# Designing a helical minibinder against a Flavobacteriaceae SGNH hydrolase-type protein

The site on this target, an SGNH hydrolase-type esterase domain-containing protein from Flavobacteriaceae, posed a problem of mixed chemistry. Its helices displayed nonpolar side chains among lysines and asparagines, beside a loop bearing both positive and negative charges. A binder had to cover the greasy surface without stranding polar groups away from water. All structures and binding effects described here were computed, not measured.

Target sequence: MKNNSYKIVCFGDSTTDATFIPKDAKHQVNYKHLKVFSQILGDELASLLDKKLEVINSGISGDTTEDAKHRFQSDVLDHNPDIVFIQFGANDQSIRQDLGKSTANVSLDSFRENLLYFITELKKTGCKIILMTPGIMLWTDAFKLNYFRAPYRLQEPMGLNGNLKNYIPIICKLALLENIELINIFNKQIAHSQAHNMFDLLPDGIHPNSKGHEFIATIILNHLKI

Starting binder sequence: NYLKYIALWIDANNWLFEMEINPKDKESLKKYLKLFDKFDKEFDKAFDGKADFEELDKLYEQMKDVYKEWKEKQEKEEK

The predicted pose of the binder on its target:
């Protein structure tokens, strides 16, 4: 009976998660009634289709690609999606130096292998695969307590992005090698930052508010134009 | 500016990768690699606040020109 529904899965972390709530209570007011990009896509695309549209949000705050491997079957494949958006990397690249860590949560090699696994399995289903880079990250006082040595740069205003430099190319190279679509959220946000205060979109430095999600959704909708 | 130069570095690295997996034009790749090595080393100085941003801009434009010429050759040599 619902075989003619069009299904979109958004697979990701806290930037995807529709139930995201910041851990720091001082930021929580900025995320009340959060409308995430998957919900905006649902609203905007529903009138363009002759079938029912289902947009499934498979974002889990805090997830790396390693964590996401364990839920890939139930959260993605079991839905039989027509399109999957995949956005990971921010948690994978993280080196929690305050916890005595000297390496990222997920190594570059494992990050590549995990993304390739998702791509390979999705190709077997024939769905459209769209990779998305992480967004930019902004320093806060809290982050400077967690990230304070190379590759992070406390003296640079945007030095929290120091390890994304190494992870984003993995995403870009996989898109090229696997001949799948790429949306470079990182570069789009850099372009916006030339004329706008990015804290208006990223009040806690890394998580989009509703306006930040509207920006992401606009990028996605522009990419999808036929 | 630091964020801008991360984006430029990512562009330059992606162009290098594309050229490396299509290695028909060894001379363009060799020219590009020399520019990329200089760019990467100068970019590393940005982490200490010592980068010459005019030099970074110059090297980026030179890499972009080499890549564009290489890309045009690939398209003309279709099939």
């Amino acid at each position: 009976m619902k075989n003619n529904s069009y299904k979109i899965v958004c697979f990701g972390d806290s930037t995807t998660d529709a139930t995201f709530i910041p851990k720091d209570a001082k930021h929580q007011v900025n995320y009340k009634h959060l409308k995430v990009f998957s919900q905006i896509l649902g609203d905007e695309l529903a009138s363009l289709l002759d079938k029912k549209l289902e947009v499934i949000n498979s974002g889990i705050s805090g997830d790396t690609t390693e964590d996401a491997k364990h839920r890939f079957q139930s959260d993605v494949l079991d839905h039989n999606p027509d399109i999957v958006f995949i956005q990971f990397g921010a948690n994978d690249q993280s080196i929690r130096q305050d916890l005595g860590k000297s390496t990222a949560n997920v190594s570059l090699d494992s990050f590549r292998e995990n993304l390739l696994y998702f791509i390979t399995e999705l190709k077997k289903t024939g769905c459209k695969i769209i990779l998305m880079t992480p967004g930019i990250m902004l320093w806060t006082d809290a982050f400077k307590l967690n990230y304070f040595r190379a590759p992070y740069r406390l003296q640079e205003p945007m030095g929290l992005n120091g390890n994304l430099k190494n992870y984003i190319p993995i995403i870009c190279k996989l898109a090229l090698l696997e001949n799948i679509e790429l949306i470079n959220i990182f570069n789009k946000q850099i372009a916006h930052s030339q004329a706008h205060n990015m804290f208006d979109l990223l009040p806690d430095g890394i998580h989009p508010n509703s306006k930040g999600h509207e920006f992401i959704a606009t990028i996605i909708l522009n990419h999808l134009k036929i | 500016n630091y964020l801008k130069y991360i984006a430029l570095w990512i562009d330059a690295n992606n162009w290098l990768f594309e050229m490396e997996i299509n290695p028909k034009d060894k001379e363009s790749l060799k020219k590009y690699l020399k520019l990329f090595d200089k760019f990467d080393k100068e970019f590393d100085k940005a982490f200490d606040g010592k980068a010459d941003f005019e030099e970074l801009d110059k090297l980026y434009e030179q890499m972009k020109d080499v890549y564009k010429e290489w890309k045009e050759k690939q398209e003309k040599e279709e099939k």

The binder had 79 residues, so every residue numbered above 100 here belongs to the target. The binder's first helix made most of the contacts, while its second reached target R153 and K165. Each trial was built on, and compared with, the best design so far.

## Trial 1: L3Q and I21Q

Two residues of the first helix became glutamine: L3, which lay against target I136, M158, N161 and I190, and I21, which grazed L176 and L177. Predicted affinity decreased sharply, and the starting design was retained. No reliable bound arrangement emerged. Putting an amide in the largely nonpolar surroundings of L3 was a plausible cause, although neither substitution was tested alone.

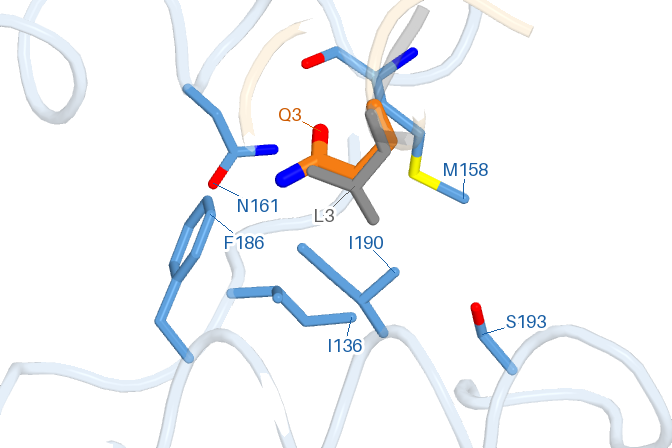
L3Q overlaid on the earlier pose near target I136, M158 and I190, with the old side chain gray, the new one orange and target residues blue. Each close-up shows one of several predicted models, with close polar atoms joined by dashes; the text counts only contacts that most of the models share.

## Trial 2: E18L and F47L

Leucine replaced E18, which touched target L176 from the first helix, and F47, which met R153 from the second. The pair decreased predicted affinity and was dropped. Both leucines kept those partners, and binder G49 gained a backbone hydrogen bond to E156, so the contacts did not explain the loss.

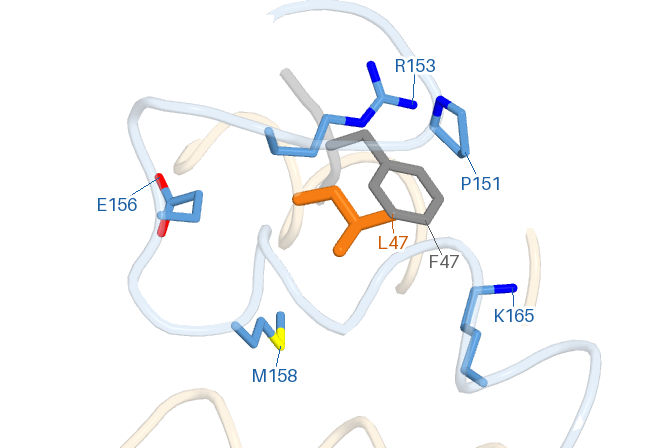
F47L beside target R153, E156 and M158.

## Trial 3: A7M and N13D

In the first helix, A7 rested on target I190 and became methionine, while N13, in marginal contact with P169 and K173, became aspartate. Predicted affinity increased, and both were carried forward. M7 reached N187 and A191 as well as I190, D13 formed a salt bridge with K173, and binder I21 settled against L176. Broader packing, charge pairing or both could have produced the gain.

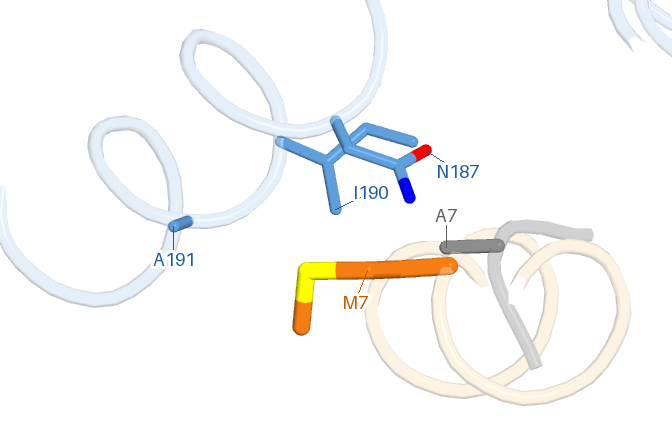
A7M with target N187, I190 and A191.

## Trial 4: I21A

I21, now lying against target L176 at the end of the first helix, was shortened to alanine. This decreased predicted affinity, so isoleucine stayed. Alanine made no lasting contact, suggesting that a methyl group was too short to reach the target's leucines.

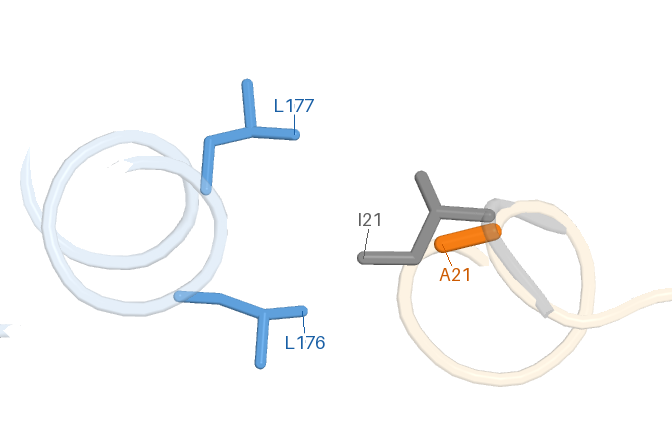
I21A near target L176 and L177.

## Trial 5: L3W and F17D

Tryptophan replaced L3, then in contact with target M158 and I190, and aspartate replaced F17, which covered K173, L176 and L177. A large decrease in predicted affinity followed, and neither was kept. The binder could not be placed with confidence. The indole may have been too bulky, or the carboxylate a poor substitute for a ring against two leucines.

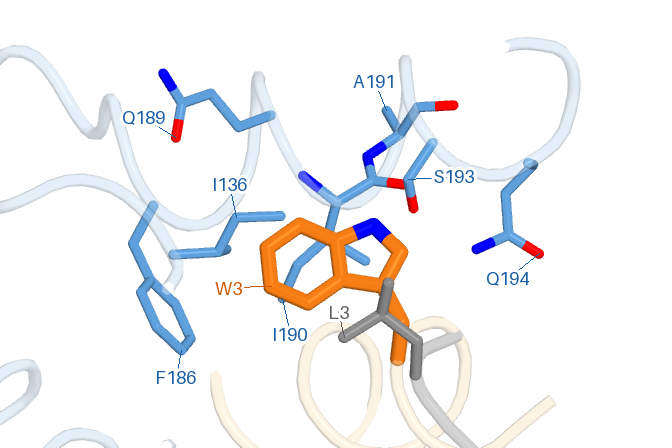
L3W superimposed on the earlier pose, among target I136, F186 and I190.

## Trial 6: N22V and F47Y

N22, a loop residue with no stable target partner, became valine. F47, which touched R153 and K165 and made a backbone hydrogen bond to Q155, became tyrosine. Together they increased predicted affinity, giving a new best design so far. V22 stayed off the target, whereas Y47 contacted R153, M158 and G162 and hydrogen-bonded to the G162 backbone. Tyrosine thus seemed the likelier contributor, but an effect of valine on the binder's loop could not be excluded.

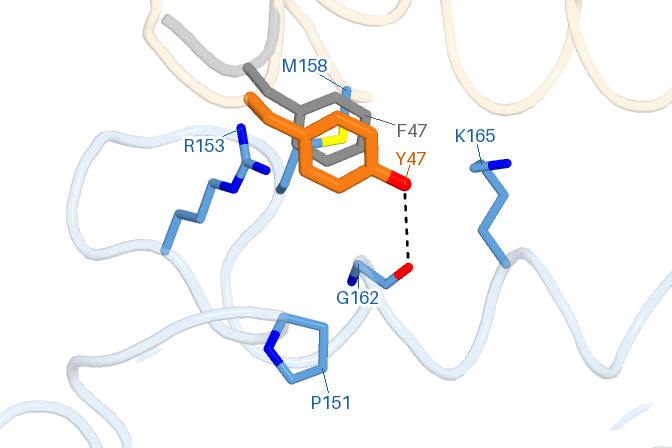
F47Y among target R153, M158, G162 and K165.

## Trial 7: N14D

N14, midway along the first helix and touching target C172, was changed to the similarly sized but charged aspartate. Predicted affinity decreased, and the substitution was discarded. D14 only brushed C172. Removing water from a carboxylate is costly, and this weakly polar spot probably offered little in return.

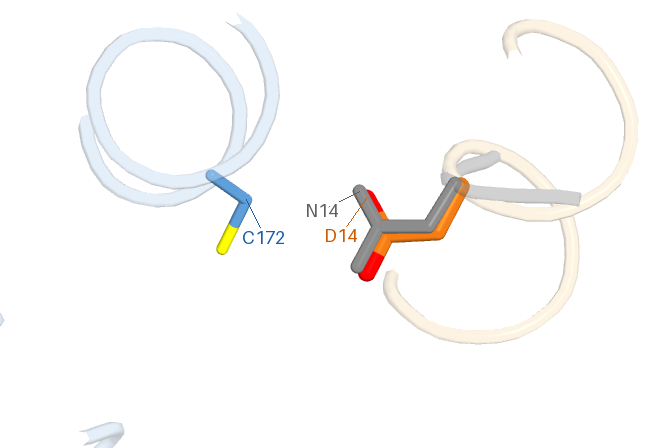
N14D next to target C172.

## Trial 8: N14V

The same asparagine, still against target C172, was next replaced with valine. The result was an increase in predicted affinity, and V14 joined the design. It contacted both P169 and C172, and binder I10 also gained contact with P169, consistent with a preference for nonpolar surface here. The gain came despite the loss of the Y47 hydrogen bond to G162 and of a salt bridge between binder D48 and R153.

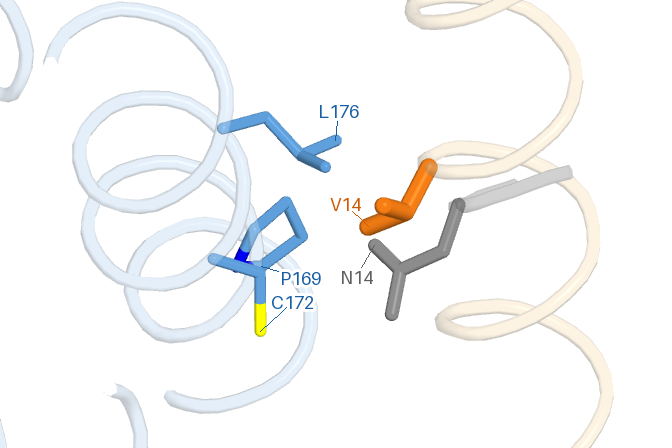
N14V with target P169, C172 and L176.

## Trial 9: D44Q

D44, in the second helix, had no persistent contact with the target and was changed to glutamine. Predicted affinity was essentially unchanged, and aspartate was retained. Q44 found no partner either, so the charge at this position seemed to matter little.

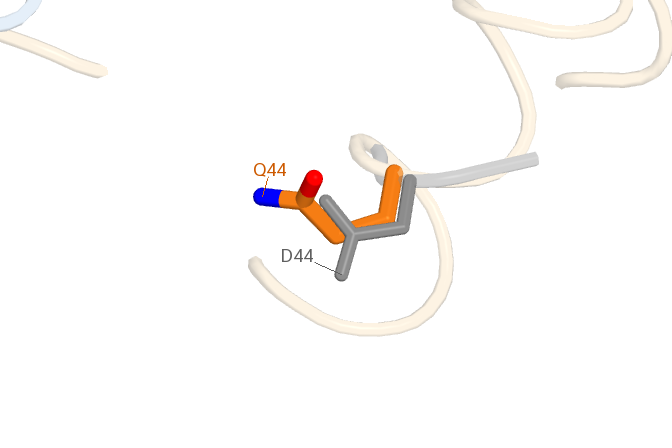
D44Q, with no target residue near enough to be shown.

## Trial 10: I21L

I21, by now only skimming target L177, was exchanged for its isomer leucine. Predicted affinity held about level, leaving the best design so far as it was. L21 sat more fully against L177, but without evident benefit. Taken with I21A, this suggested that nonpolar bulk mattered more here than the branching pattern.

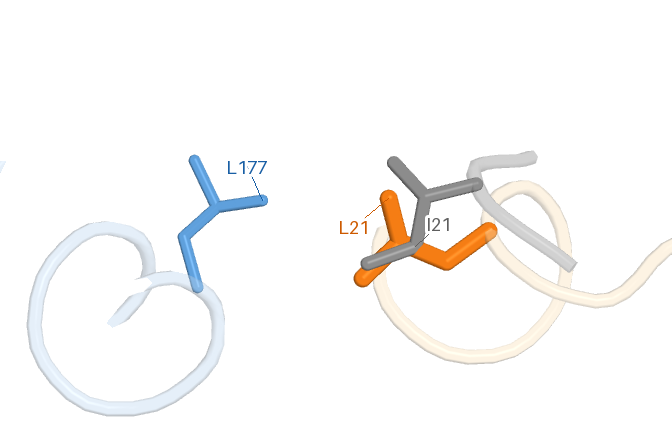
I21L beside target L177.

## Trial 11: N1S and I10N

Serine replaced the terminal N1, which lightly touched target P157, S193 and Q194. Asparagine replaced I10, which nestled among K165, I168, P169 and F186. The variant showed decreased predicted affinity and was set aside. S1 had no lasting contact, and N10 kept only I168 and P169. Poorer nonpolar packing at position 10 was the more likely cause, though the trial did not isolate it.

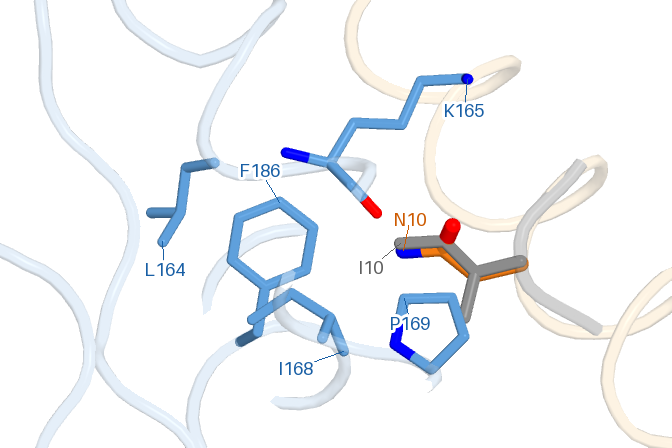
I10N amid target K165, I168, P169 and F186.

## Trial 12: Y2F and Y47F

Two tyrosines became phenylalanine: Y2, which lay on target E156 and P157, and Y47, which met R153 and made a backbone hydrogen bond to Q155. Predicted affinity decreased greatly, so both tyrosines remained. F2 contacted P157 and M158, while F47 touched M158 alone. The hydroxyls may have helped position the rings along the polar parts of this target loop, but their separate contributions were unknown.

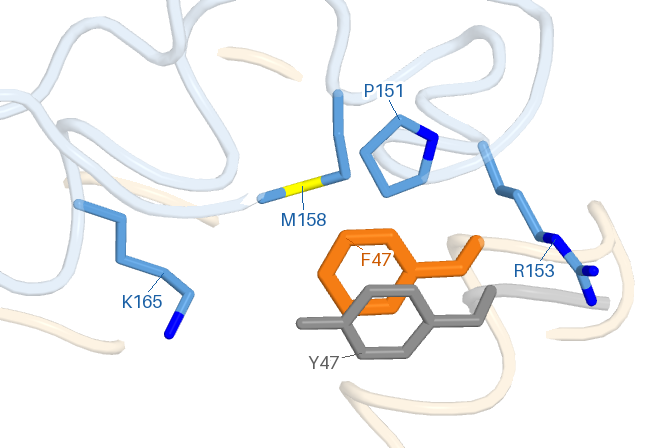
Y47F near target P151, R153, M158 and K165.

## Trial 13: I10E

Glutamate was substituted for I10, in its seat among target K165, I168, P169 and F186. This single change decreased predicted affinity steeply and was not adopted. E10 still touched I168 and F186 but formed no salt bridge with K165. Binder V14 lost P169 and C172, although Y47 regained contact with G162. A charge in this nonpolar hollow apparently disturbed the next helical turn as well.

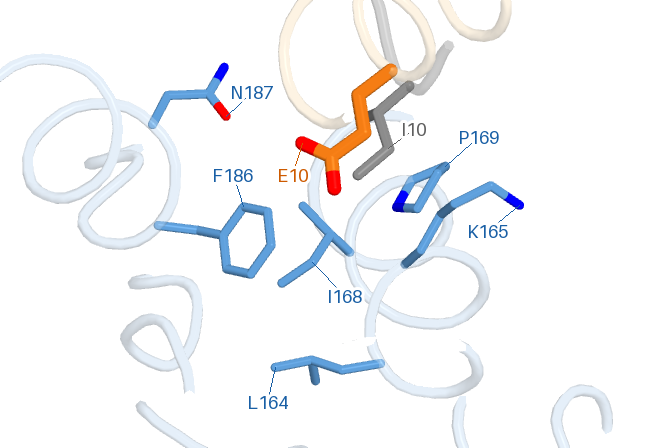
I10E surrounded by target L164, K165, I168, P169 and F186.

## Trial 14: D11N and D44Q

Amides replaced two aspartates: D11, at the edge of contact with target N187, and D44, which had no regular partner. Predicted affinity decreased by a wide margin, and both aspartates were kept. The complex had no dependable predicted structure. Because D44Q alone had been neutral, suspicion fell on D11N or the combination, yet the faint contact of D11 did not explain so large an effect.

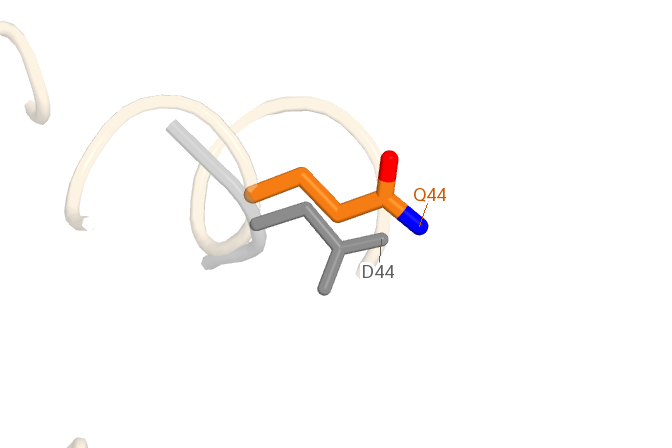
D44Q overlaid on the earlier pose, with no target residue within drawing range.

## Trial 15: M7F and D11S

M7, which lay across target N187 and I190, became phenylalanine, and D11, just grazing N187, became serine. There was a large decrease in predicted affinity, and the pair was rejected. The binder shifted on the target: F7 scarcely reached N187, S11 had no stable contact, V14 lost P169 and F17 lost L177. A rigid ring may have fitted poorly where flexible methionine had lain, but the loss of D11, shared with the previous trial, could also have been responsible.

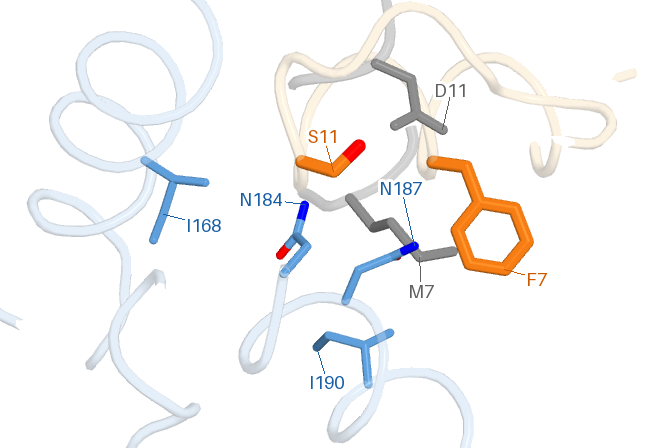
M7F and D11S with target I168, N184, N187 and I190.

## Trial 16: I6D and W9D

Aspartate replaced both I6, which contacted target M158, N161, K165 and F186, and W9, which lay along K165. Predicted affinity decreased severely, and the design stayed as it was. No convincing binding mode was found. Lysine offers a hydrocarbon chain as well as a charge, and any attraction to K165 probably could not repay the loss of nonpolar packing around it.

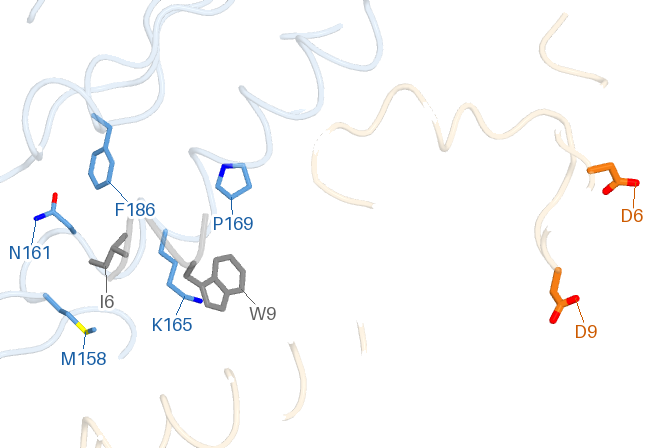
I6D and W9D placed on the earlier pose, near target M158, N161, K165 and F186.

## Trial 17: W9F and I21T

W9, against target K165, became phenylalanine, and I21, in slight contact with L177, became threonine. These substitutions strongly decreased predicted affinity and were not carried forward. The binder's placement was again uncertain. The smaller ring may have covered K165 less well, and threonine removed nonpolar bulk where alanine had already been unfavorable, so either could have contributed.

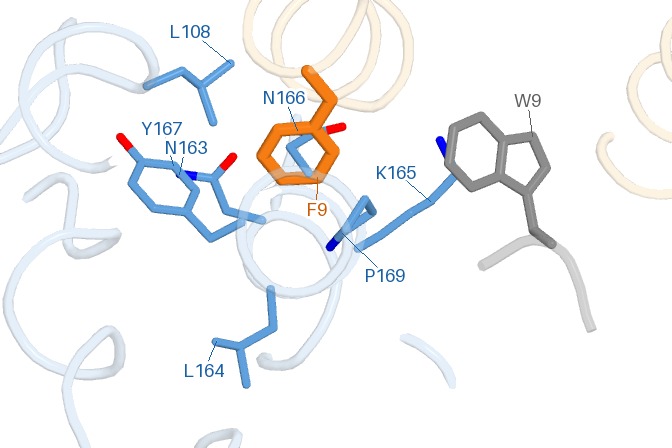
W9F superimposed on the earlier pose, beside target K165, N166 and P169.

## The final design and what the target wants

The best design overall came from trial 8 and carried A7M, N13D, N14V, N22V and F47Y. Its predicted affinity was far above that of the start, and its interface was modelled with confidence.

Final binder sequence: NYLKYIMLWIDADVWLFEMEIVPKDKESLKKYLKLFDKFDKEFDKAYDGKADFEELDKLYEQMKDVYKEWKEKQEKEEK

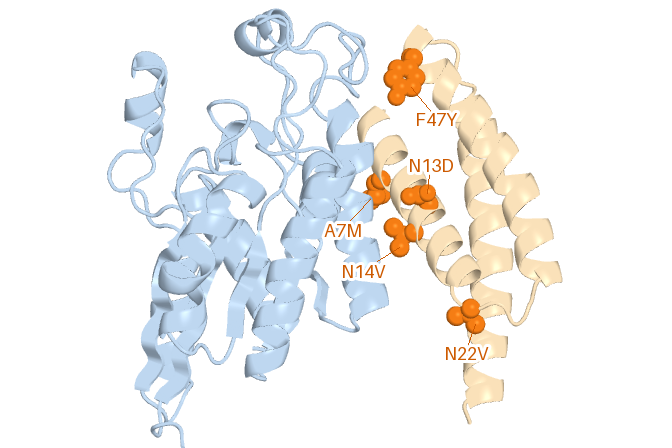
The final complex, with the target pale blue, the binder pale orange and side chains that differ from the start as orange spheres.

The predictions favored a continuous nonpolar face on the binder's first helix. The clearest evidence, from single substitutions, supported isoleucine at position 10 against target I168, P169 and F186, valine at 14 against P169 and C172, and isoleucine or leucine at 21. Paired substitutions, which were less conclusive, supported L3 and I6 near N161, a flexible M7 on N187 and I190, W9 along K165, and F17 over L176 and L177.

Around that face, the predictions favored an aspartate at 13 paired with target K173, tyrosines at 2 and 47 against the loop from R153 to P157, and retention of D11, for reasons that remained unclear. They disfavored acidic residues at 10 and 14 and truncation at 21. Less certainly, they also disfavored polar replacements elsewhere on the nonpolar face and bulky rings at 3 and 7.